Biochemist: A strand methionine, with helices and loops nearby, stands out in this site on an HTH hxlR-type domain-containing protein from Halobacteria.

The target sequence is: MVKAISGYLQRSGAIGVLVHLKSDSKRFNELKDLIGVSPSTLSKRLEKGRELELITTNIGKDEYERDQRAVHHEYMITERGLLVLDKMEEFDVIFAYRQLREAEQKLDQGVENMHDWISENREQIARAEGVHPTKDREGEDVTGYDSETDYSEHMERPKDTDGSD

The starting minibinder, 63 residues long, is: MRTTAEEFDAFVARLRDEVPGSEDRAREMRRNIVRALEELGNEALARRLFAQYRRFFEREARR

Predicted starting complex, target first:
Amino acid sequence: MVKAISGYLQRSGAIGVLVHLKSDSKRFNELKDLIGVSPSTLSKRLEKGRELELITTNIGKDEYERDQRAVHHEYMITERGLLVLDKMEEFDVIFAYRQLREAEQKLDQGVENMHDWISENREQIARAEGVHPTKDREGEDVTGYDSETDYSEHMERPKDTDGSD
Amino acid sequence: MRTTAEEFDAFVARLRDEVPGSEDRAREMRRNIVRALEELGNEALARRLFAQYRRFFEREARR
Repeated sequence: MVKAISGYLQRSGAIGVLVHLKSDSKRFNELKDLIGVSPSTLSKRLEKGRELELITTNIGKDEYERDQRAVHHEYMITERGLLVLDKMEEFDVIFAYRQLREAEQKLDQGVENMHDWISENREQIARAEGVHPTKDREGEDVTGYDSETDYSEHMERPKDTDGSD
Repeated sequence: MRTTAEEFDAFVARLRDEVPGSEDRAREMRRNIVRALEELGNEALARRLFAQYRRFFEREARR
């Protein structure tokens, strides 16, 4: 059990699950937005967190599909989860997690801004890559060479999508 | 003087007409409060659990 909990805390998103359930229950989509991992990764962390009895849910048998698809299951902390959270706070793990999330959000925004700039400046970037028609080249006079290379491609976000257990 | 678990039971019972299935939905929550009290001897922990679970039920009652 102790080794299993330690291994869990090292998995992407696991610390976030516990931190964001410290004070109030949350639904899956609320956790997904807060932690910034893929839905499949979050699902695995929630399942393992329940198996380790760090979290629980409010869903009993009778509220199952009561008004069709109104699934109001929320994830909640347990007594074991609170003990782990208290130590995570004592050892500054919660503080470190919040700092990491802030840095990740800044990086994501910066990369998105780079995407916008690249998309708006495709011709300038193509010229800087050595297709500059007005370069000072000895013996060559090249007029208005435009490289219409399409650089508007998807920028892959630096998010961890590893679904490993 | 009531234990935290007895206070939780009274709270859930007061909501049975406002929150459908409140007692069934509270079963695991109650167990976690009891574990904090009996296995850990930690009433402060039990109180923190109760506070979180109470907020959930209060939201459910407002629907």

How do they meet?

Structural biologist: The structures and binding effects are all model predictions, so experiments might show something different. That methionine is the target's M76, covered by the binder's M29 in helix 2 and Y53 and F56 in helix 3. Binder leucines lie against the target helix carrying E79, L82 and L83, and binder arginines pair with acidic target residues. Each variant is compared with its parent, the best design so far.

Biochemist: Binder R35, in helix 2, forms salt bridges with target E53 and E79. How does R35K affect the thermodynamic favourability of binding?

Structural biologist: It is predicted to be about the same, so the parent stays. Lysine keeps the bridge to E53 and still rests against E79, suggesting that the second bridge is dispensable.

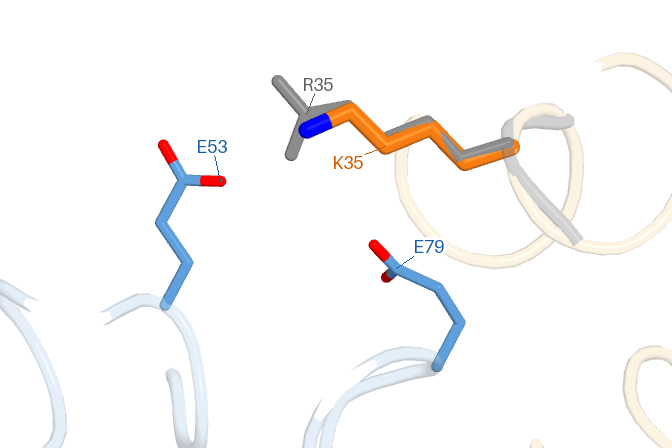
R35K beside target E53 and E79, with the old side chain gray, the new one orange and target residues blue. These views use one predicted model apiece and draw its polar contacts as dashes; the discussion ignores those that don't recur across predictions.

Biochemist: Binder E28, in helix 2, hydrogen-bonds to target T56. Evaluate the effect of E28S on affinity.

Structural biologist: Predicted affinity decreases sharply, and no reliable bound arrangement emerges. Serine may be too short to reach T56, but it also removes a charge and favours helices less, so that bond need not be the cause.

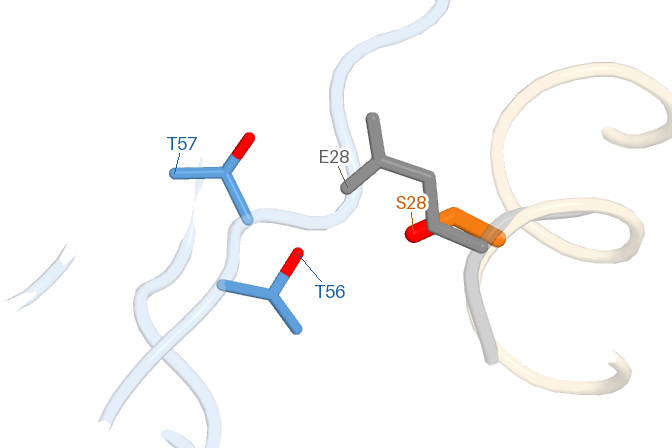
E28S overlaid on the parent's pose, near target T56 and T57.

Biochemist: The binder's D24 has no stable target contact. In helix 3, its F56 touches target N58, E74 and M76, while its R59 pairs with target D24 and E74 and hydrogen-bonds to S25. Is combining D24L, F56M and R59W harmful or helpful?

Structural biologist: Very harmful, the prediction suggests, with the binder's placement uncertain. Losing the phenyl ring or the salt bridges could explain it, but the mutations cannot be separated.

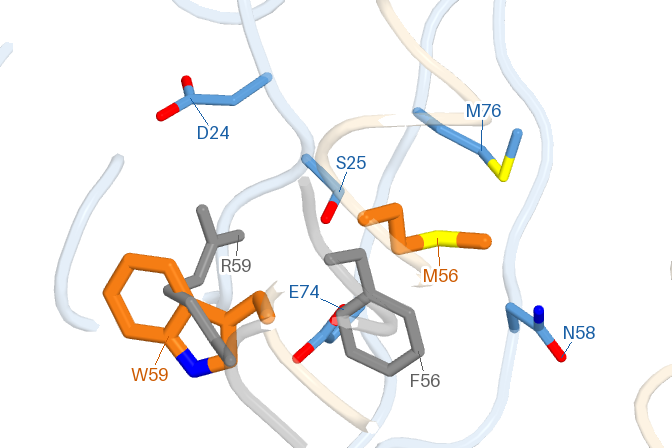
F56M and R59W with target D24, S25, N58, E74 and M76.

Biochemist: Binder Q52, in helix 3, hydrogen-bonds to the backbone of target L21 and I77 and touches S23 and D24. How would you categorise Q52R?

Structural biologist: Strongly affinity-reducing in the model, with no dependable docking. Glutamine's amide both donates and accepts hydrogen bonds; the longer arginine only donates, and probably cannot link the same backbone groups.

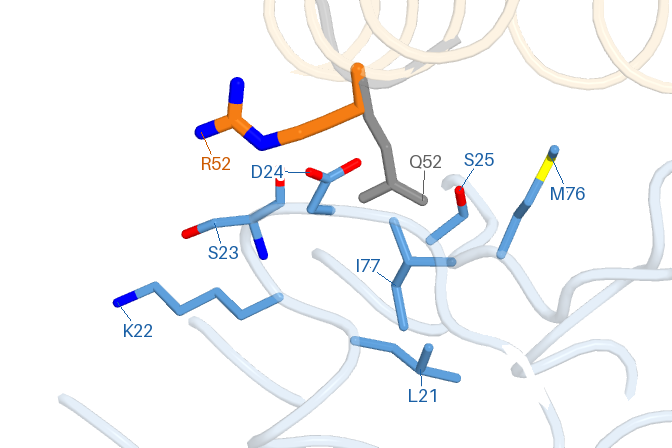
Q52R overlaid on the parent's pose, near target L21, S23, D24 and I77.

Biochemist: Is F56D, at the binder ring lying against target N58, E74 and M76, likely to harm binding?

Structural biologist: Yes, severe harm is predicted, and no convincing complex forms. Aspartate presumably leaves M76 less covered and brings a negative charge near E74.

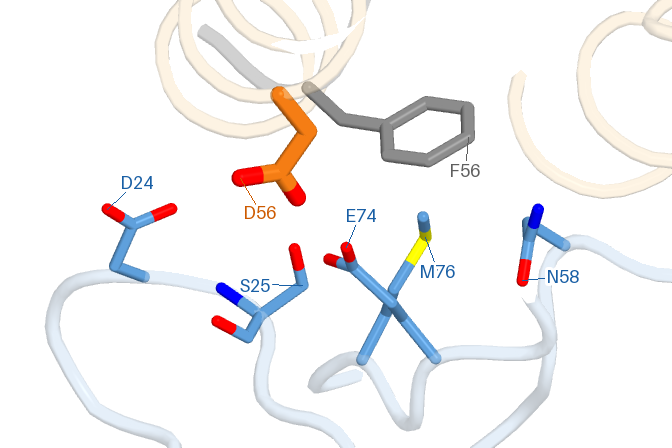
F56D overlaid on the parent's pose, near target N58, E74 and M76.

Biochemist: Binder S22, in helix 2, makes no lasting contact with the target. Would S22L be a gain or a loss for binding?

Structural biologist: A predicted gain, so S22L is carried forward. Leucine makes no lasting contact either, but binder R25 now touches target N58 and pairs with E63, while binder Q52 loses contact with target S23. The effect seems indirect: leucine favours helices more than serine does and may steady this one.

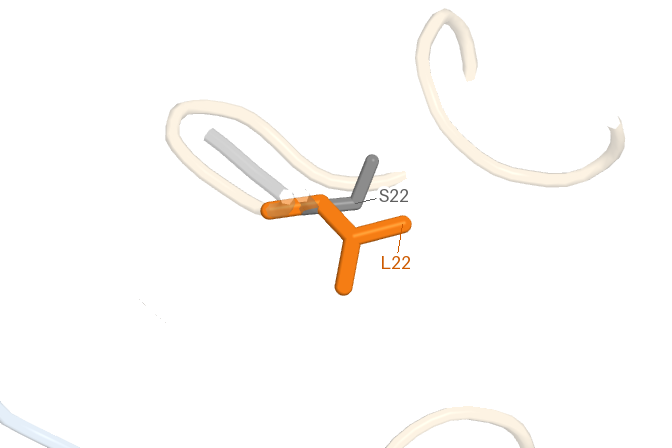
S22L, with no target residue close enough to be drawn.

Biochemist: In this parent, R35 contacts target E53 and E79, F56 covers target M76, and R59 pairs with target D24 and E74. How do R35P, F56E and R59I together affect the favourability of binding?

Structural biologist: It goes far down in the prediction, leaving no trustworthy placement. Proline may disrupt helix 2, and the other mutations make the binder more negative opposite an acidic patch. Any of them could contribute.

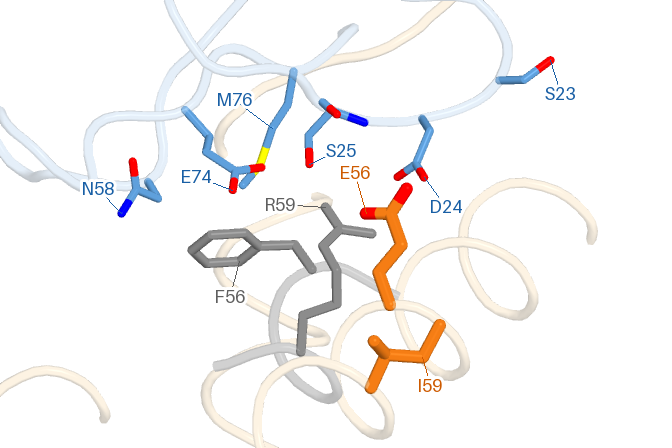
F56E and R59I overlaid on the parent's pose, near target D24, E74 and M76.

Biochemist: What does F56I do to affinity, given that the binder's ring meets target N58, E74 and M76?

Structural biologist: Computed affinity decreases greatly. Isoleucine touches target S25 and M76 but misses N58 and E74. Binder Q52 shifts its bond from target L21 to K22, and binder R25 loses target E63. Hydrophobicity alone seems insufficient; the ring's reach and flat face probably matter.

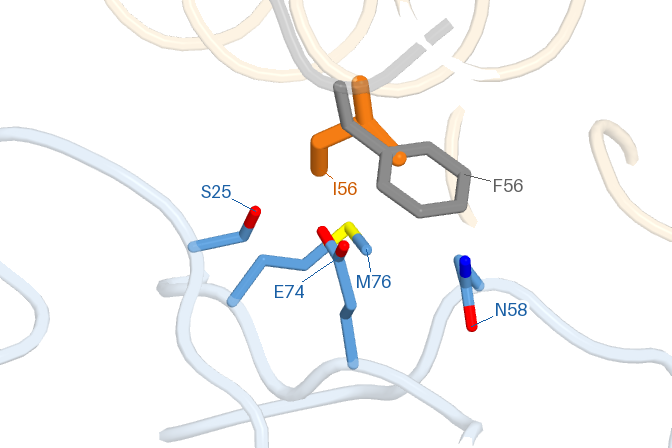
F56I with target S25, N58, E74 and M76.

Biochemist: The parent's Q52 bonds to the backbone of target L21 and I77 and touches D24 and M76. Is Q52L harmful or helpful?

Structural biologist: Very harmful, going by the model, which cannot place the binder reliably. Leucine is roughly glutamine's size but its side chain cannot hydrogen-bond, which points to those backbone bonds being important.

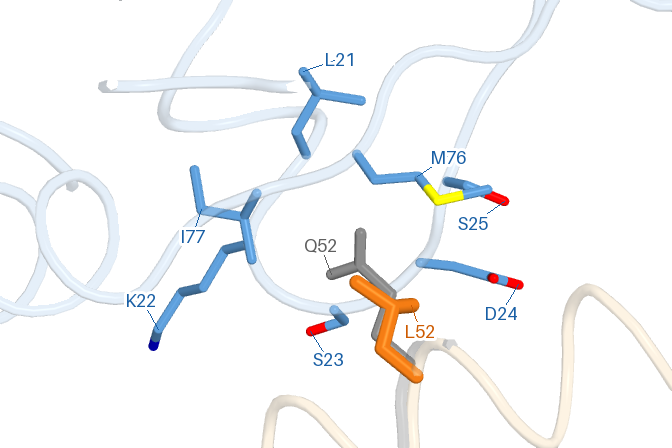
Q52L overlaid on the parent's pose, near target L21, D24, M76 and I77.

Biochemist: Binder A26, in helix 2, has no regular target partner. Binder Y53 touches target M76 and bonds to the I77 backbone, and binder R59 engages target D24, S25 and E74. Categorise A26P, Y53F and R59A together.

Structural biologist: Strongly affinity-reducing, as predicted, with no settled binding mode. A proline within a helix, a missing tyrosine hydroxyl and lost salt bridges are all plausible causes.

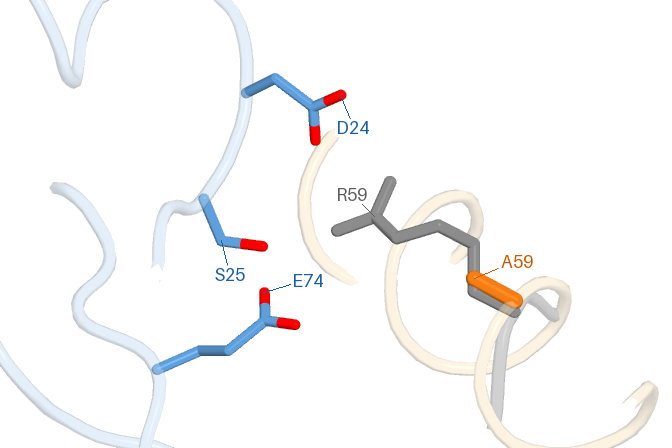
R59A overlaid on the parent's pose, near target D24, S25 and E74.

Biochemist: With S22L present, binder Q52 still links target L21 and I77. Is Q52R likely to harm binding in this background?

Structural biologist: Yes, the predicted harm is large. Arginine bonds to the backbone of target K22 and touches S23, giving up both original bonds. Binder L40 and R48 also lose their packing against target L83 and L82 respectively, so the longer side chain may displace the binder.

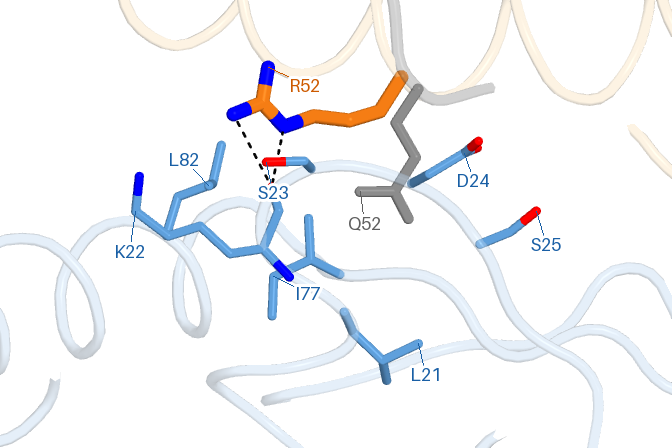
Q52R with target L21, K22, S23 and I77.

Biochemist: In helix 3, binder L45 touches target E79, L82 and L83; binder R48 meets target L82 and D86; and binder R55 engages target S23 and D24. Would L45K, R48M and R55N together be a gain or a loss?

Structural biologist: A large predicted loss. K45 keeps target L82 and takes over the D86 salt bridge, M48 touches target K22 and L82, and N55 only grazes target D24. Reduced coverage of L83 and a looser hold on the loop may both contribute.

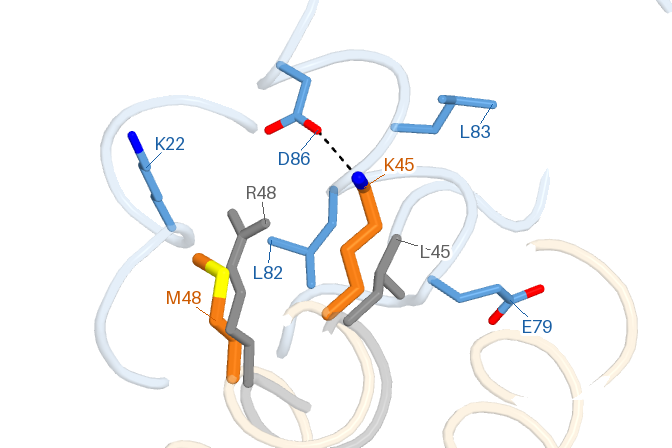
L45K and R48M with target K22, E79, L82, L83 and D86.

Biochemist: Binder F56 still lies against target N58, E74 and M76. How does F56D affect the favourability of binding with S22L present?

Structural biologist: It drops steeply in the model, again without a credible complex. S22L apparently cannot compensate for a carboxylate replacing that ring.

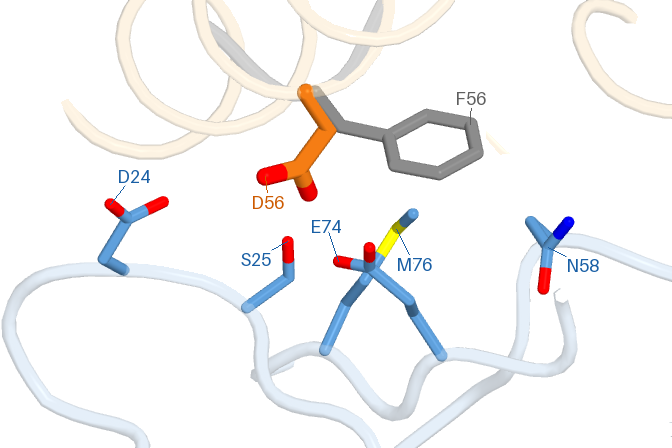
F56D overlaid on the parent's pose, beside target D24, N58, E74 and M76.

Biochemist: Binder N32, in helix 2, rests against target T78 and E79. Evaluate the effect of N32Q on affinity.

Structural biologist: Predicted affinity falls a long way. Glutamine keeps T78 and bonds to the E79 backbone, but despite some new contacts elsewhere, binder R25 loses target N58 and E63, and binder L40 loses target L83. Accommodating the longer, flexible side chain may shift helix 2.

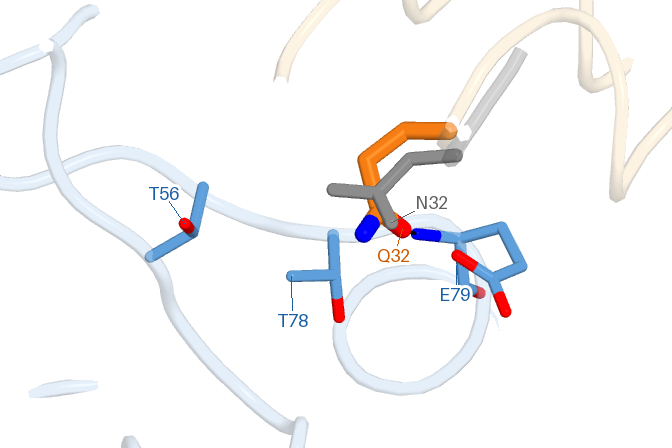
N32Q with target T56, T78 and E79.

Biochemist: Binder L49, in helix 3, nestles among target I77, T78, E79 and L82, while binder Q52 and Y53 both bond to the I77 backbone. Is combining L49F, Q52F and Y53N harmful or helpful?

Structural biologist: Very harmful, by prediction, and the docking becomes uncertain. Two new rings may crowd the interface, and asparagine probably lacks tyrosine's reach, though no single mutation can be blamed.

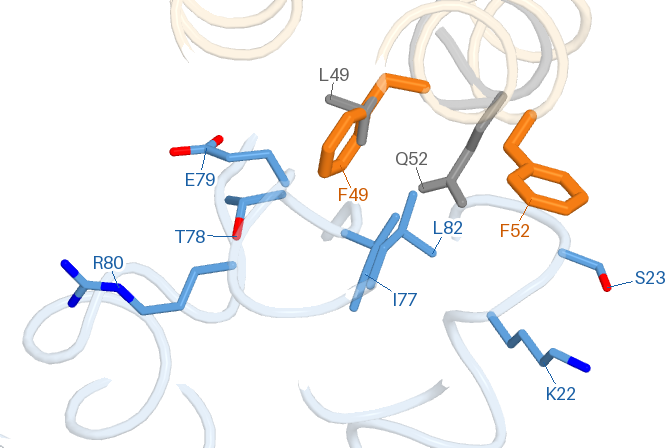
Q52F and L49F overlaid on the parent's pose, near target S23, I77, T78, E79 and L82.

Biochemist: Categorise N32H, at the binder asparagine touching target T78 and E79.

Structural biologist: Affinity-enhancing in the model, so N32H joins S22L in the parent. Histidine keeps both contacts, adds target T56 and hydrogen-bonds to E79. Binder Q52 trades target M76 for S23, and binder R63 loses a bond to target H72. The compact ring may fill this spot without the disturbance glutamine causes.

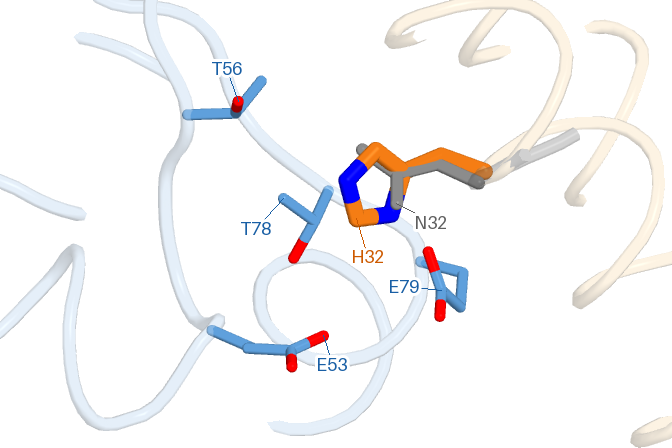
N32H with target E53, T56, T78 and E79.

Biochemist: Binder Y53 lies against target M76 and bonds to the I77 backbone. Is Y53H likely to harm binding?

Structural biologist: Yes, it is expected to do great harm. Histidine only brushes M76 and loses the backbone bond, and binder Q52 loses its bonds to target L21 and I77 too. Tyrosine's length seems to support its neighbour's interactions as well as its own.

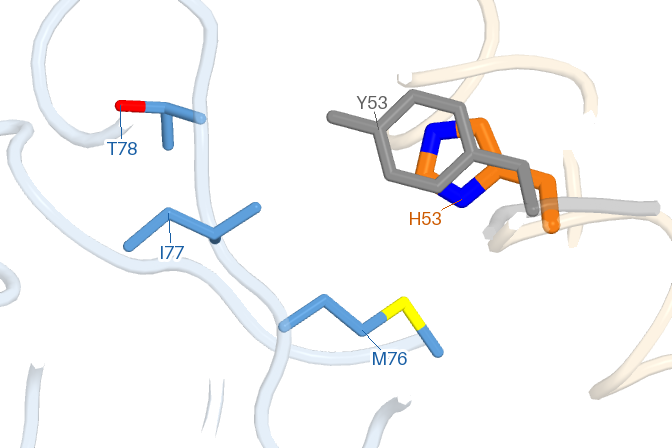
Y53H with target M76, I77 and T78.

Biochemist: Binder V12, in helix 1, and binder D24, in helix 2, lack consistent target contacts, while binder L45 touches target E79, L82 and L83. Would V12L, D24E and L45I together be a gain or a loss?

Structural biologist: A predicted gain, and all three are kept. Isoleucine touches the same target residues, and binder E28 loses its bond to target T56, so the contacts do not explain the gain. Better internal packing or helix stability is possible.

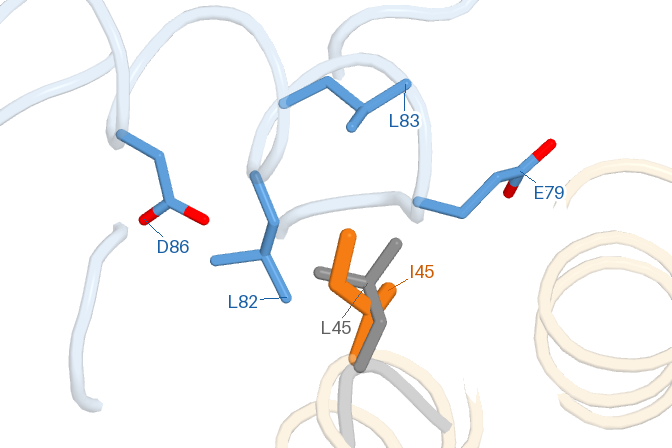
L45I with target E79, L82, L83 and D86.

Biochemist: Binder L49 sits among target I77, T78, E79 and L82. How does L49F alone affect the favourability of binding?

Structural biologist: It is predicted to go far down, with no well-defined complex. The space that accommodates leucine is probably too tight for a phenyl ring.

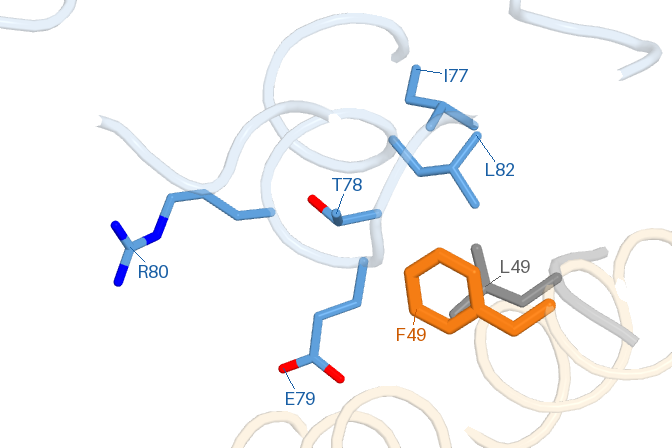
L49F overlaid on the parent's pose, near target I77, T78, E79 and L82.

Biochemist: Which design comes out best overall?

Structural biologist: The one carrying V12L, S22L, D24E, N32H and L45I. It is predicted to bind far better than the start, with a confidently modelled interface.

Its sequence is: MRTTAEEFDAFLARLRDEVPGLEERAREMRRHIVRALEELGNEAIARRLFAQYRRFFEREARR

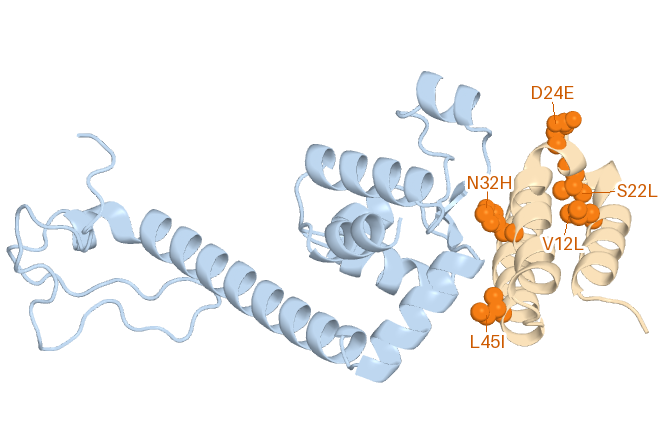
The final complex, with the target pale blue, the binder pale orange and side chains that differ from the start as orange spheres.

Biochemist: So what does this target want from a binder?

Structural biologist: The predictions favour a closely fitted helix 3: leucine at 49 against target I77 and L82, glutamine at 52 linking the target backbone at L21 and I77, tyrosine at 53 reaching that same strand, and phenylalanine at 56 over target M76. In helix 2, they favour histidine at 32 against target T56, T78 and E79.

Around that centre, the best design keeps hydrophobic M29, L40 and I45, and arginines at 31, 35, 48, 55 and 59 facing target acids. Most of these are not tested singly, though lysine serves about equally at 35. Leucine at 22 seems to help indirectly, and glutamate is favoured over serine at 28, even though its hydrogen bond is absent from the best design.

The predictions argue against extra bulk at 49, arginine or leucine at 52, histidine at 53, acidic or branched replacements at 56, and glutamine at 32. Helix prolines and removal of R59 also look risky, although both appear only in combinations.